# Nanobody substitutions at the surface of FeoA

The target is the iron transporter FeoA from Gammaproteobacteria.

Target sequence: MLILSDLRAGDIGRVCGYYTGNIFYRQKLLAMGLVPNTQFLVIRKAPLGDPIQIQVRNFYLILRKDEAMQLIIEQVFG

Starting nanobody, numbered sequentially along the chain: EVQLVESGGGLVQPGRSLTLSCAASGFTVSSSWMGWYRQAPGKQRELVAAIGGEITYYADSVKGRFTISRDNAKNSIYLQMNSLRPEDTALYYCARTRHLFDEGSDAVWGQGTQVTVSS

Predicted complex (target, then binder):
């Protein structure tokens, strides 16, 4: 089971689900467009791994580590 | 044997459009990062657009004007270039890479196709 923090810049992830313990973050992530099966590209991570910039379709999202930990993902390619 | 063959380059006037094609053999384009790169005389080669999985990526200089696409049945990728400008003049390469931001020594390159935008 992977979380977004496990990916490097240039990796593609796909949203599989969410941790159930924080409905507030789940609703925020859904409103940002990070729904199940959404693929995203990791654009960059700050040197300490937070914040994380990703691309979803044609727009960028900035995620903090605590937001990124709520996403259950799988890696697409390598 | 892995090969990439580009076509579709030419001389066009500013504001016109051109479509580049890249036919791949020896591997499946849908299983790899595929990209278009360009190199103008005296400049470093730069990534223009890439496609991997369901993701497309564009350099800021071409967003809104260029579109990368993939046709799995033809094992090919394309670059639709609209609203061409003189600064788009370059030798355009198709490439397969392992990773979007790391060309690496194991990247596969085509021979390139010239695009010239001039009055």
């Amino acid at each position: 089971m992977l979380i977004l923090s496990d990916l490097r810049a240039g990796d593609i992830g796909r949203v599989c689900g969410y941790y159930t313990g924080n409905i507030f973050y789940r609703q925020k992530l859904l409103a940002m467009g990070l729904v199940p099966n959404t693929q995203f590209l990791v654009i960059r991570k700050a040197p300490l791994g937070d914040p994380i910039q990703i691309q979803v379709r044609n727009f960028y999202l900035i995620l903090r580590k605590d937001e990124a930990m709520q996403l259950i993902i799988e890696q697409v390619f390598g | 044997e892995v090969q990439l063959v580009e076509s579709g380059g030419g001389l066009v006037q500013p504001g016109r459009s051109l479509t580049l094609s890249c036919a791949a053999s020896g591997f499946t384009v849908s299983s790899s990062w595929m990209g278009w790169y360009r190199q103008a005389p005296g400049k470093q080669r730069e990534l223009v657009a890439a496609i991997g999985g369901e993701i497309t990526y564009y350099a800021d200089s071409v967003k809104g004007r260029f579109t990368i696409s993939r046709d799995n049945a033809k094992n090919s990728i394309y670059l639709q270039m609209n609203s061409l400008r003189p600064e788009d003049t370059a030798l355009y390469y198709c490439a397969r890479t392992r990773h979007l931001f790391d060309e690496g020594s194991d990247a596969v390159w085509g021979q390139g196709t010239q695009v010239t935008v001039s009055s």

Every structure and binding effect described here is computed, not measured.

## The CDR loops and the target's strands

Problem: The starting design is the first baseline. Its Y57 rests against target L41 and I43, its L100 meets L41, and its S31 grazes target F77. How does S31A + Y57N + L100E compare?

Solution: The variant is predicted to bind far worse and cannot be reliably placed on the target. Polar replacements probably suit the hydrophobic L41 patch poorly, though no substitution is isolated.

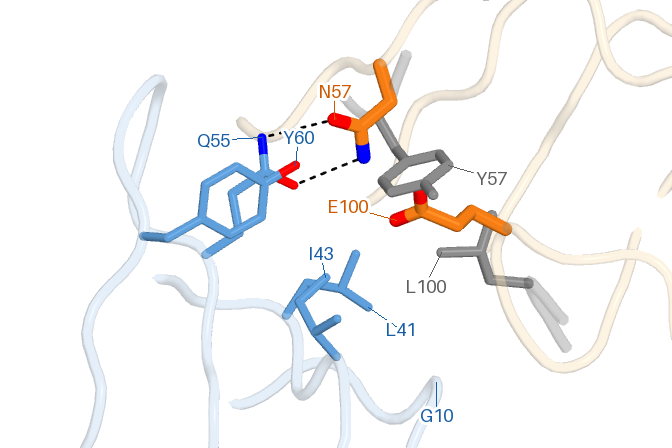
Y57N + L100E near target L41 and I43, with old side chains gray, new ones orange and target residues blue. The close-ups each come from a single predicted structure, whose polar contacts are dashed; the text goes by what most predictions agree on, which may be fewer bonds.

Problem: Binder S31 and S32 skim target F77, while binder E54 contacts target Q39 and shares a backbone hydrogen bond with it. What does S31D + S32T + E54S do?

Solution: Predicted binding is about the same, so the baseline stays. D31 and T32 remain peripheral and S54 hydrogen-bonds to Q39, which suggests that these positions tolerate modest polar changes.

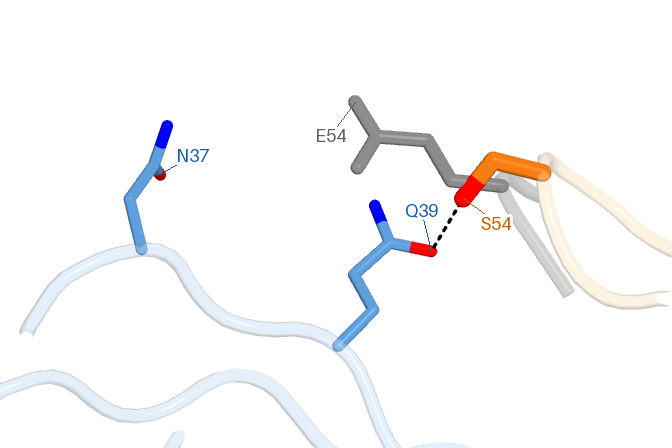
E54S beside target N37 and Q39.

Problem: Binder H99 lies against target G10 and hydrogen-bonds to D11. Binder S32 and G53 brush target F77, and G53 also brushes I12 and Q39. How does S32Y + G53S + H99G fare?

Solution: It is computed to be strongly unfavorable, with no dependable binding geometry. Losing the side chain that reaches D11 may contribute, as may the added bulk at 32 and 53.

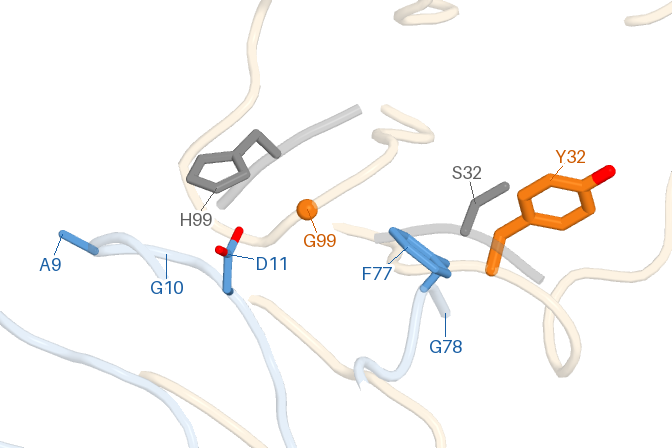
H99G + S32Y with target G10, D11 and F77.

Problem: Binder I55 nestles against target I12, Q39, F40 and L41. Binder Y57 covers target L41 and I43, and binder S31 just reaches F77. What follows from S31R + I55R + Y57W?

Solution: The variant is far inferior by the score, and its position is uncertain. A charged arginine plausibly fits the largely hydrophobic site poorly, and tryptophan may be too large at 57.

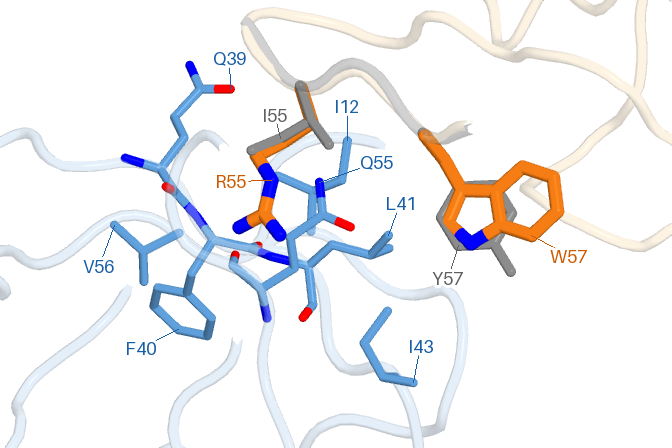
I55R + Y57W laid onto the baseline's pose, with target I12, F40, L41 and I43.

Problem: Binder H99 contacts target G10 and hydrogen-bonds to D11. What happens with H99E alone?

Solution: It is predicted to impair binding. No trustworthy complex shows the new contacts, but repulsion between glutamate and the acidic D11 is a likely cause.

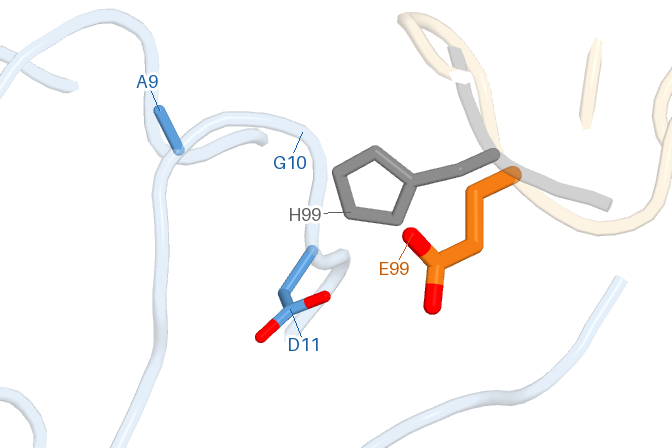
H99E beside target A9, G10 and D11.

Problem: Binder S30 and G52 graze target F77, G52 also grazes I12, and binder Y57 sits on target L41 and I43. How does S30I + G52Y + Y57D compare?

Solution: It is predicted to bind much worse, with no clear placement. Aspartate would put a charge against hydrophobic side chains, and tyrosine may not fit where glycine sits.

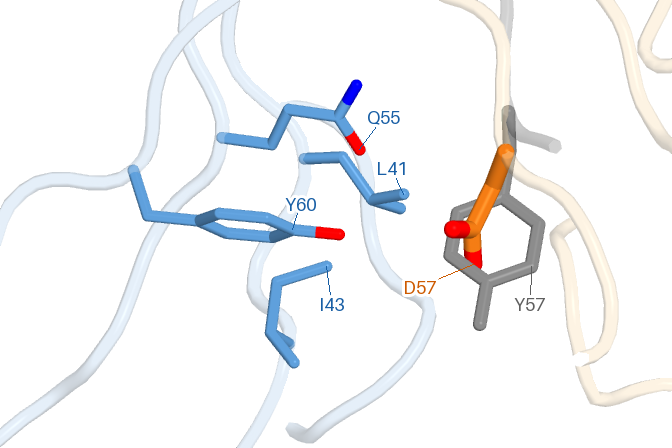
Y57D near target L41 and I43.

Problem: Binder Y57 and L100 share target L41, Y57 also reaches I43, and binder H99 engages target G10 and D11. What does Y57Q + H99Q + L100K do?

Solution: The combination is computed to be unfavorable, and its contacts are unresolved. One likely cost is that both substitutions beside L41 make its surroundings more polar.

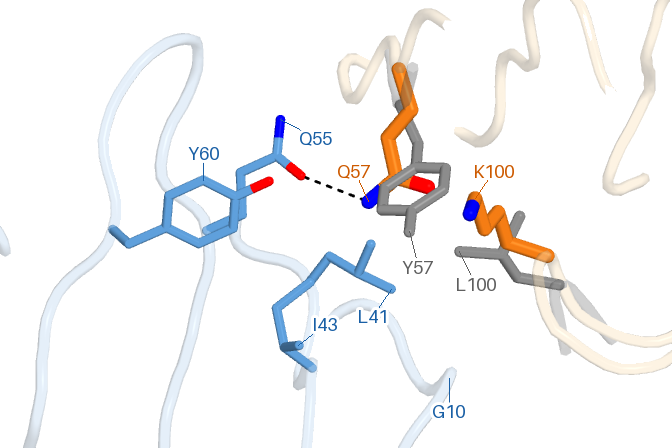
Y57Q + L100K with target G10, L41 and I43.

Problem: Binder G52 skims target I12 and F77, binder T56 has a backbone hydrogen bond with target Q55, and binder H99 meets target G10 and D11. How does G52F + T56H + H99L fare?

Solution: By the score it is far inferior, and no reliable complex emerges. Leucine's side chain cannot hydrogen-bond to D11, and phenylalanine may crowd position 52. The starting design remains the baseline.

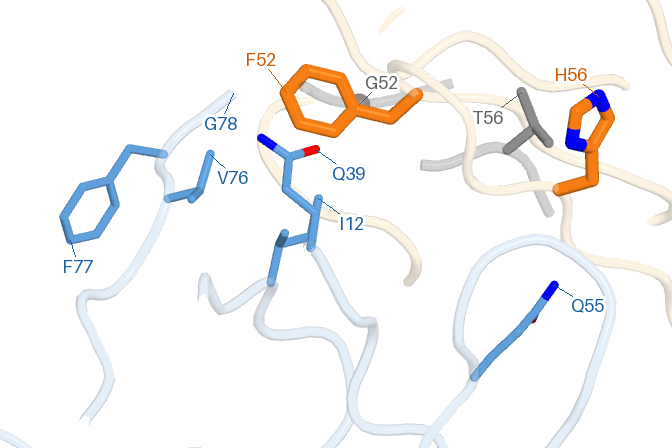
G52F + T56H with target I12, Q55 and F77.

## Around target I12, F77 and the R8–D11 stretch

Problem: Binder W33 in CDR1 leans on target I12 and L41. What is the effect of W33L?

Solution: It is predicted to improve binding greatly and becomes the baseline. L33 contacts target F77, and binder L100 gains a backbone-to-backbone hydrogen bond with target G10. The smaller hydrophobic side chain probably lets CDR3 settle against the target.

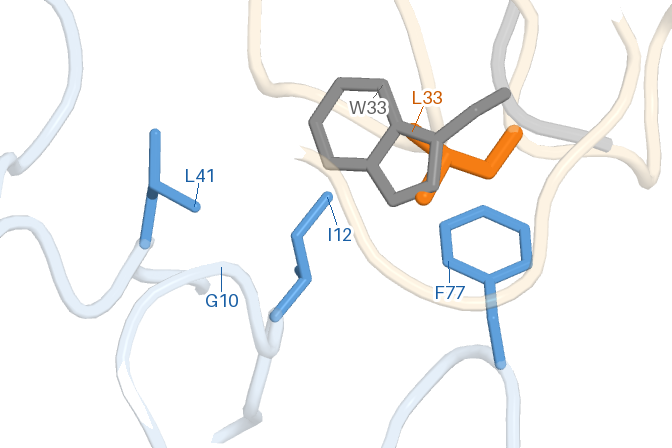
W33L among target G10, I12, L41 and F77.

Problem: Binder I55 touches target I12, Q39, F40 and L41. What does I55V change?

Solution: The substitution is computed to be about neutral and is not kept. Valine loses L41 but retains the other partners, apparently enough for this site.

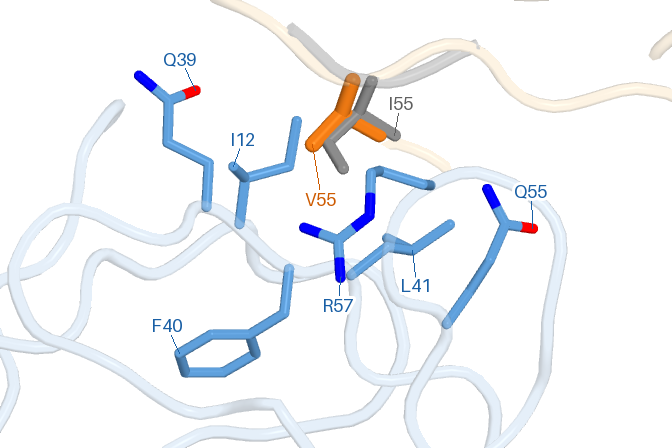
I55V with target I12, Q39, F40 and L41.

Problem: Binder R98 brushes target F77 and G78, binder H99 now hydrogen-bonds to target R8 and D11, and binder S105 has no lasting contact. How does R98E + H99N + S105G compare?

Solution: This variant is predicted to bind better, and all three substitutions carry forward. E98 lies against F77 and G78. N99 contacts target G10 and hydrogen-bonds to D11 and the A9 backbone, while binder L33 gains target I12. A closer fit may explain the gain, but individual contributions are unknown.

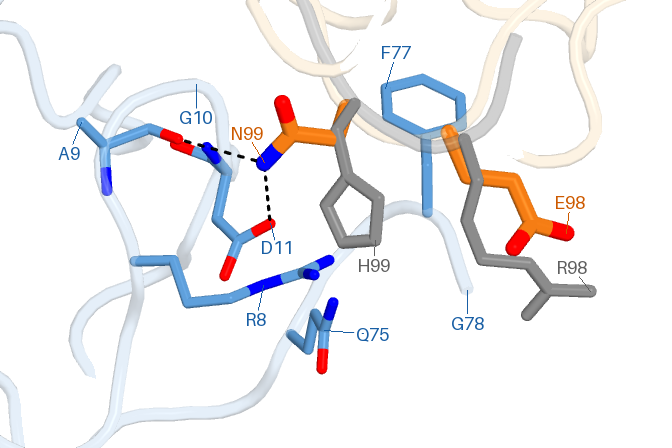
H99N + R98E with target A9, G10, D11, F77 and G78.

Problem: Binder S32 grazes target F77, binder I55 here meets target I12, Q39 and F40, and binder Y58 makes no consistent contact. What follows from S32N + I55V + Y58R?

Solution: The set is computed to be highly unfavorable. Contacts at the substituted positions are unchanged, but binder L33 loses target I12 and binder E98 loses target G78. Since I55V alone is about neutral on an earlier baseline, an indirect effect of N32 or R58 seems likelier.

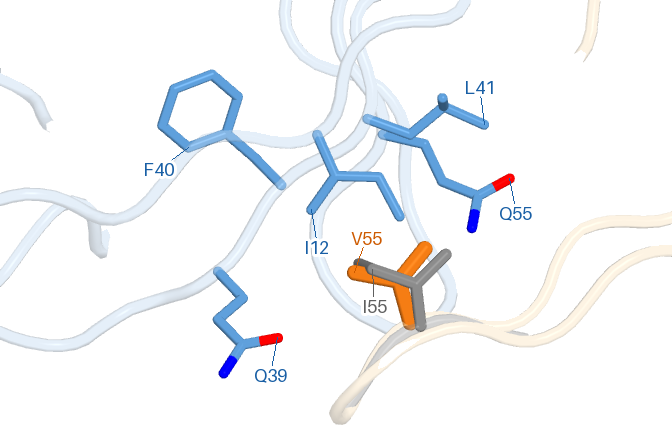
I55V beside target I12, Q39 and F40.

Problem: Binder L33 rests on target I12 and F77, binder S32 skims F77, and binder E103 has no stable target partner. How does S32Y + L33W + E103A fare?

Solution: It is predicted to bind worse. W33 contacts target I12 and L41 and hydrogen-bonds to the G10 backbone, and binder N99 and L100 also gain interactions with G10. However, position 33 loses F77 and binder E98 loses target G78. The result fits a preference for leucine at 33 and shows that new hydrogen bonds need not bring a gain.

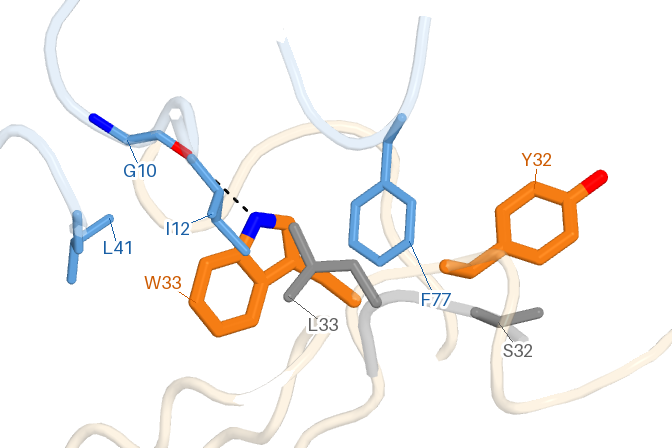
L33W + S32Y with target G10, I12, L41 and F77.

Problem: Binder T97 has no persistent contact, binder E98 lies on target F77 and G78, and binder N99 engages target A9, G10 and D11. What does T97V + E98R + N99R do?

Solution: The variant is superior by the score and becomes the baseline. R99 lies along target R8, G10 and D11 and forms a salt bridge with D11, while binder L100 adds packing against G10. R98 only brushes its neighbors, and V97 has no steady partner. The salt bridge may outweigh R99's closeness to the positive R8, although N99R is not tested alone.

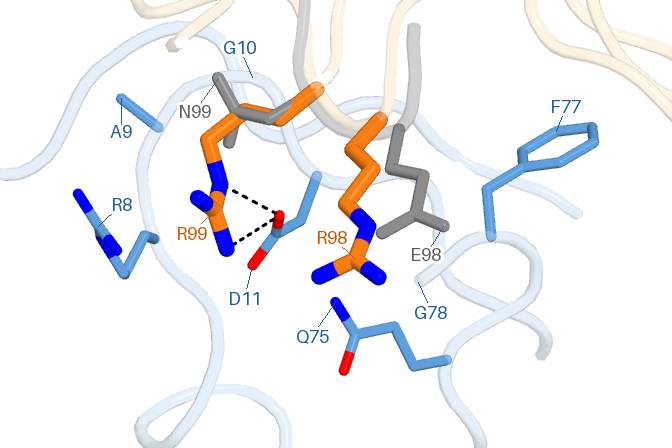
N99R + E98R with target R8, G10, D11, F77 and G78.

## The L41–I43 patch and its neighbors

Problem: Binder Y57 spans target L41 and I43. What happens with Y57V?

Solution: It is predicted to impair binding severely. Valine keeps L41 but loses I43, suggesting that hydrophobicity without reach is insufficient.

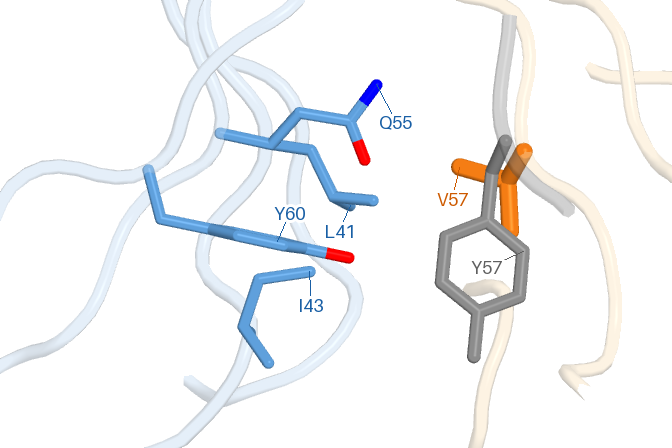
Y57V beside target L41 and I43.

Problem: Binder G52 grazes target I12, Q39 and F77. Binder R99 touches target R8 and G10 and pairs with D11, and binder L100 contacts target G10 and L41. How does G52S + R99T + L100F compare?

Solution: It is predicted to bind far worse. T99 retains only G10, F100 keeps the backbone bond to G10 while contacting I12 and L41, and S52 stays marginal. Binder R98 gains packing against F77, but binder E54 loses Q39 and binder I55 loses I12. The missing salt bridge and a disturbed CDR2 may both matter.

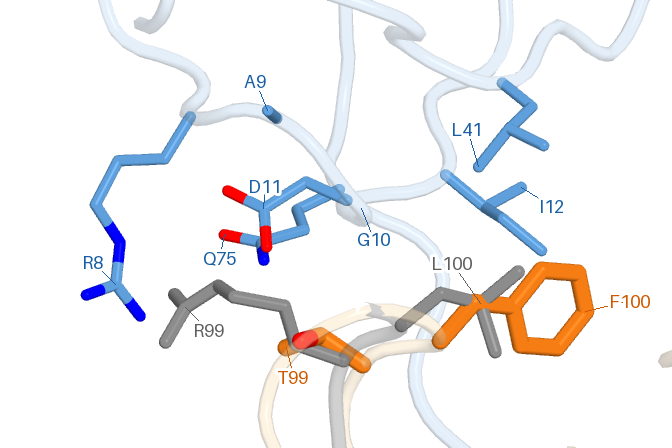
R99T + L100F with target G10, D11, I12 and L41.

Problem: Binder G52 skims target I12, Q39 and F77, binder Y57 covers target L41 and I43, and binder R99 forms a salt bridge with target D11. What follows from G52R + Y57F + R99N?

Solution: The variant is far inferior by the score. F57 preserves both hydrophobic contacts, and N99 replaces the salt bridge with hydrogen bonds to target D11 and A9. R52 presses on I12 and binder R98 on F77, while binder L33 loses F77 and binder E54 loses Q39. Positions 52 and 99 therefore look more responsible than 57.

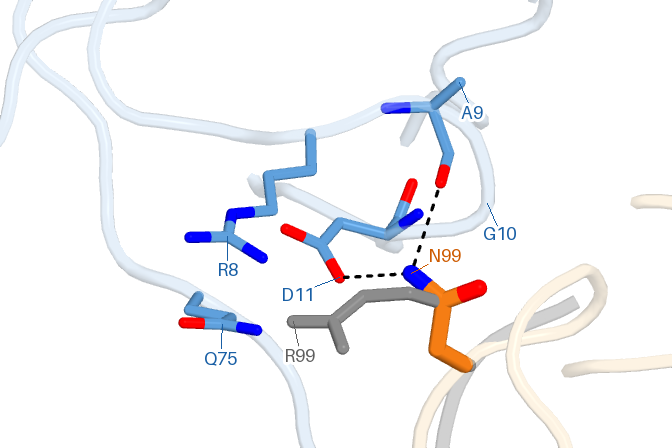
R99N near target R8, A9, G10 and D11.

Problem: The ring of binder Y57 lies across target L41 and I43. How does Y57L fare?

Solution: The substitution is computed to be unfavorable. Like valine, leucine contacts only L41, though its greater length may explain the smaller penalty.

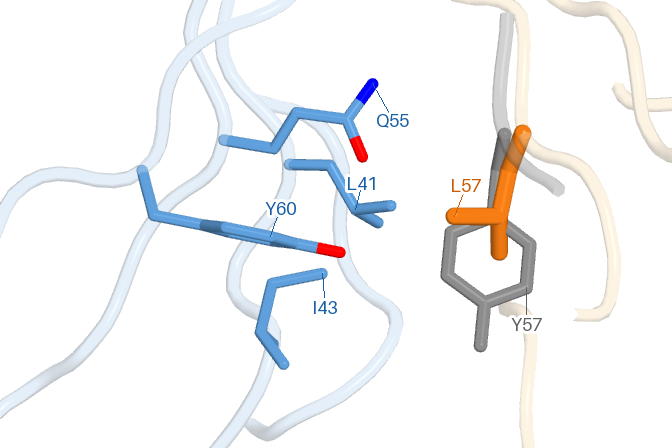
Y57L beside target L41 and I43.

Problem: Binder T56 has a backbone bond with target Q55, binder Y57 meets target L41 and I43, and binder L100 sits against target G10 and L41. What does T56N + Y57Q + L100I do?

Solution: It is predicted to bind much worse. The backbone hydrogen bonds at 56 and 100 survive, but Q57 misses I43 and I100 no longer lies snugly against G10. Those bonds apparently cannot compensate for poorer packing.

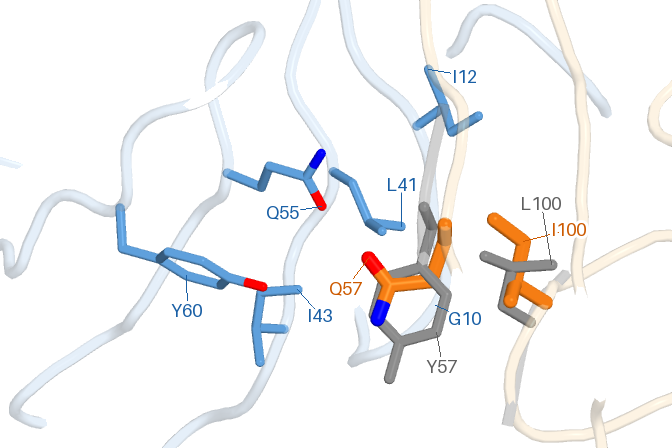
L100I + Y57Q with target G10, L41 and I43.

## The whole interface

The best design carries W33L + T97V + H99R + S105G relative to the start. It is predicted to bind far better, with a confidently modelled interface.

Its sequence: EVQLVESGGGLVQPGRSLTLSCAASGFTVSSSLMGWYRQAPGKQRELVAAIGGEITYYADSVKGRFTISRDNAKNSIYLQMNSLRPEDTALYYCARVRRLFDEGGDAVWGQGTQVTVSS

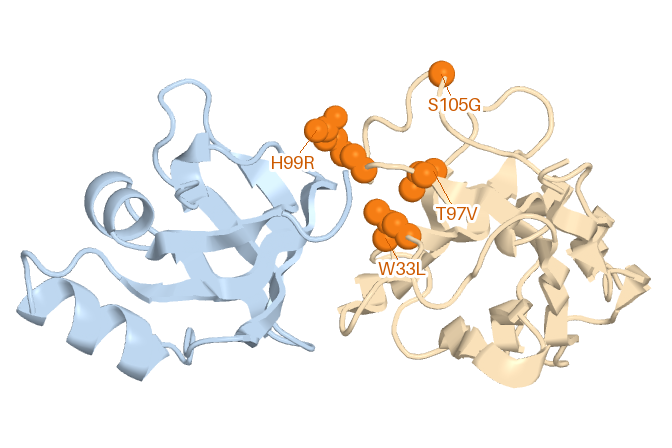
The whole final complex, with the target pale blue, the binder pale orange and side chains that differ from the start as orange spheres.

On the target's I12, L41, I43 and F77, the predictions favor well-sized hydrophobic side chains. Single substitutions give the clearest evidence: leucine is preferred to tryptophan at binder 33, tyrosine to leucine or valine at 57, and isoleucine or valine serves at 55. Binder L100 and F101 extend this surface toward target G10 and A9.

At binder 99, the predictions favor a hydrogen-bond donor for target D11, with arginine in the best design, where binder D102 also forms a salt bridge with target R8. Backbone hydrogen bonds link binder 54, 56 and 100 to target Q39, Q55 and G10 respectively, and the binder's framework K63 hydrogen-bonds to target Y60.

The predictions disfavor glutamate at binder 99 and side chains at 57 that fall short of target I43. Less certainly, because the evidence comes from combined substitutions, they argue against charges at binder 55 or 100 and against replacing binder G52.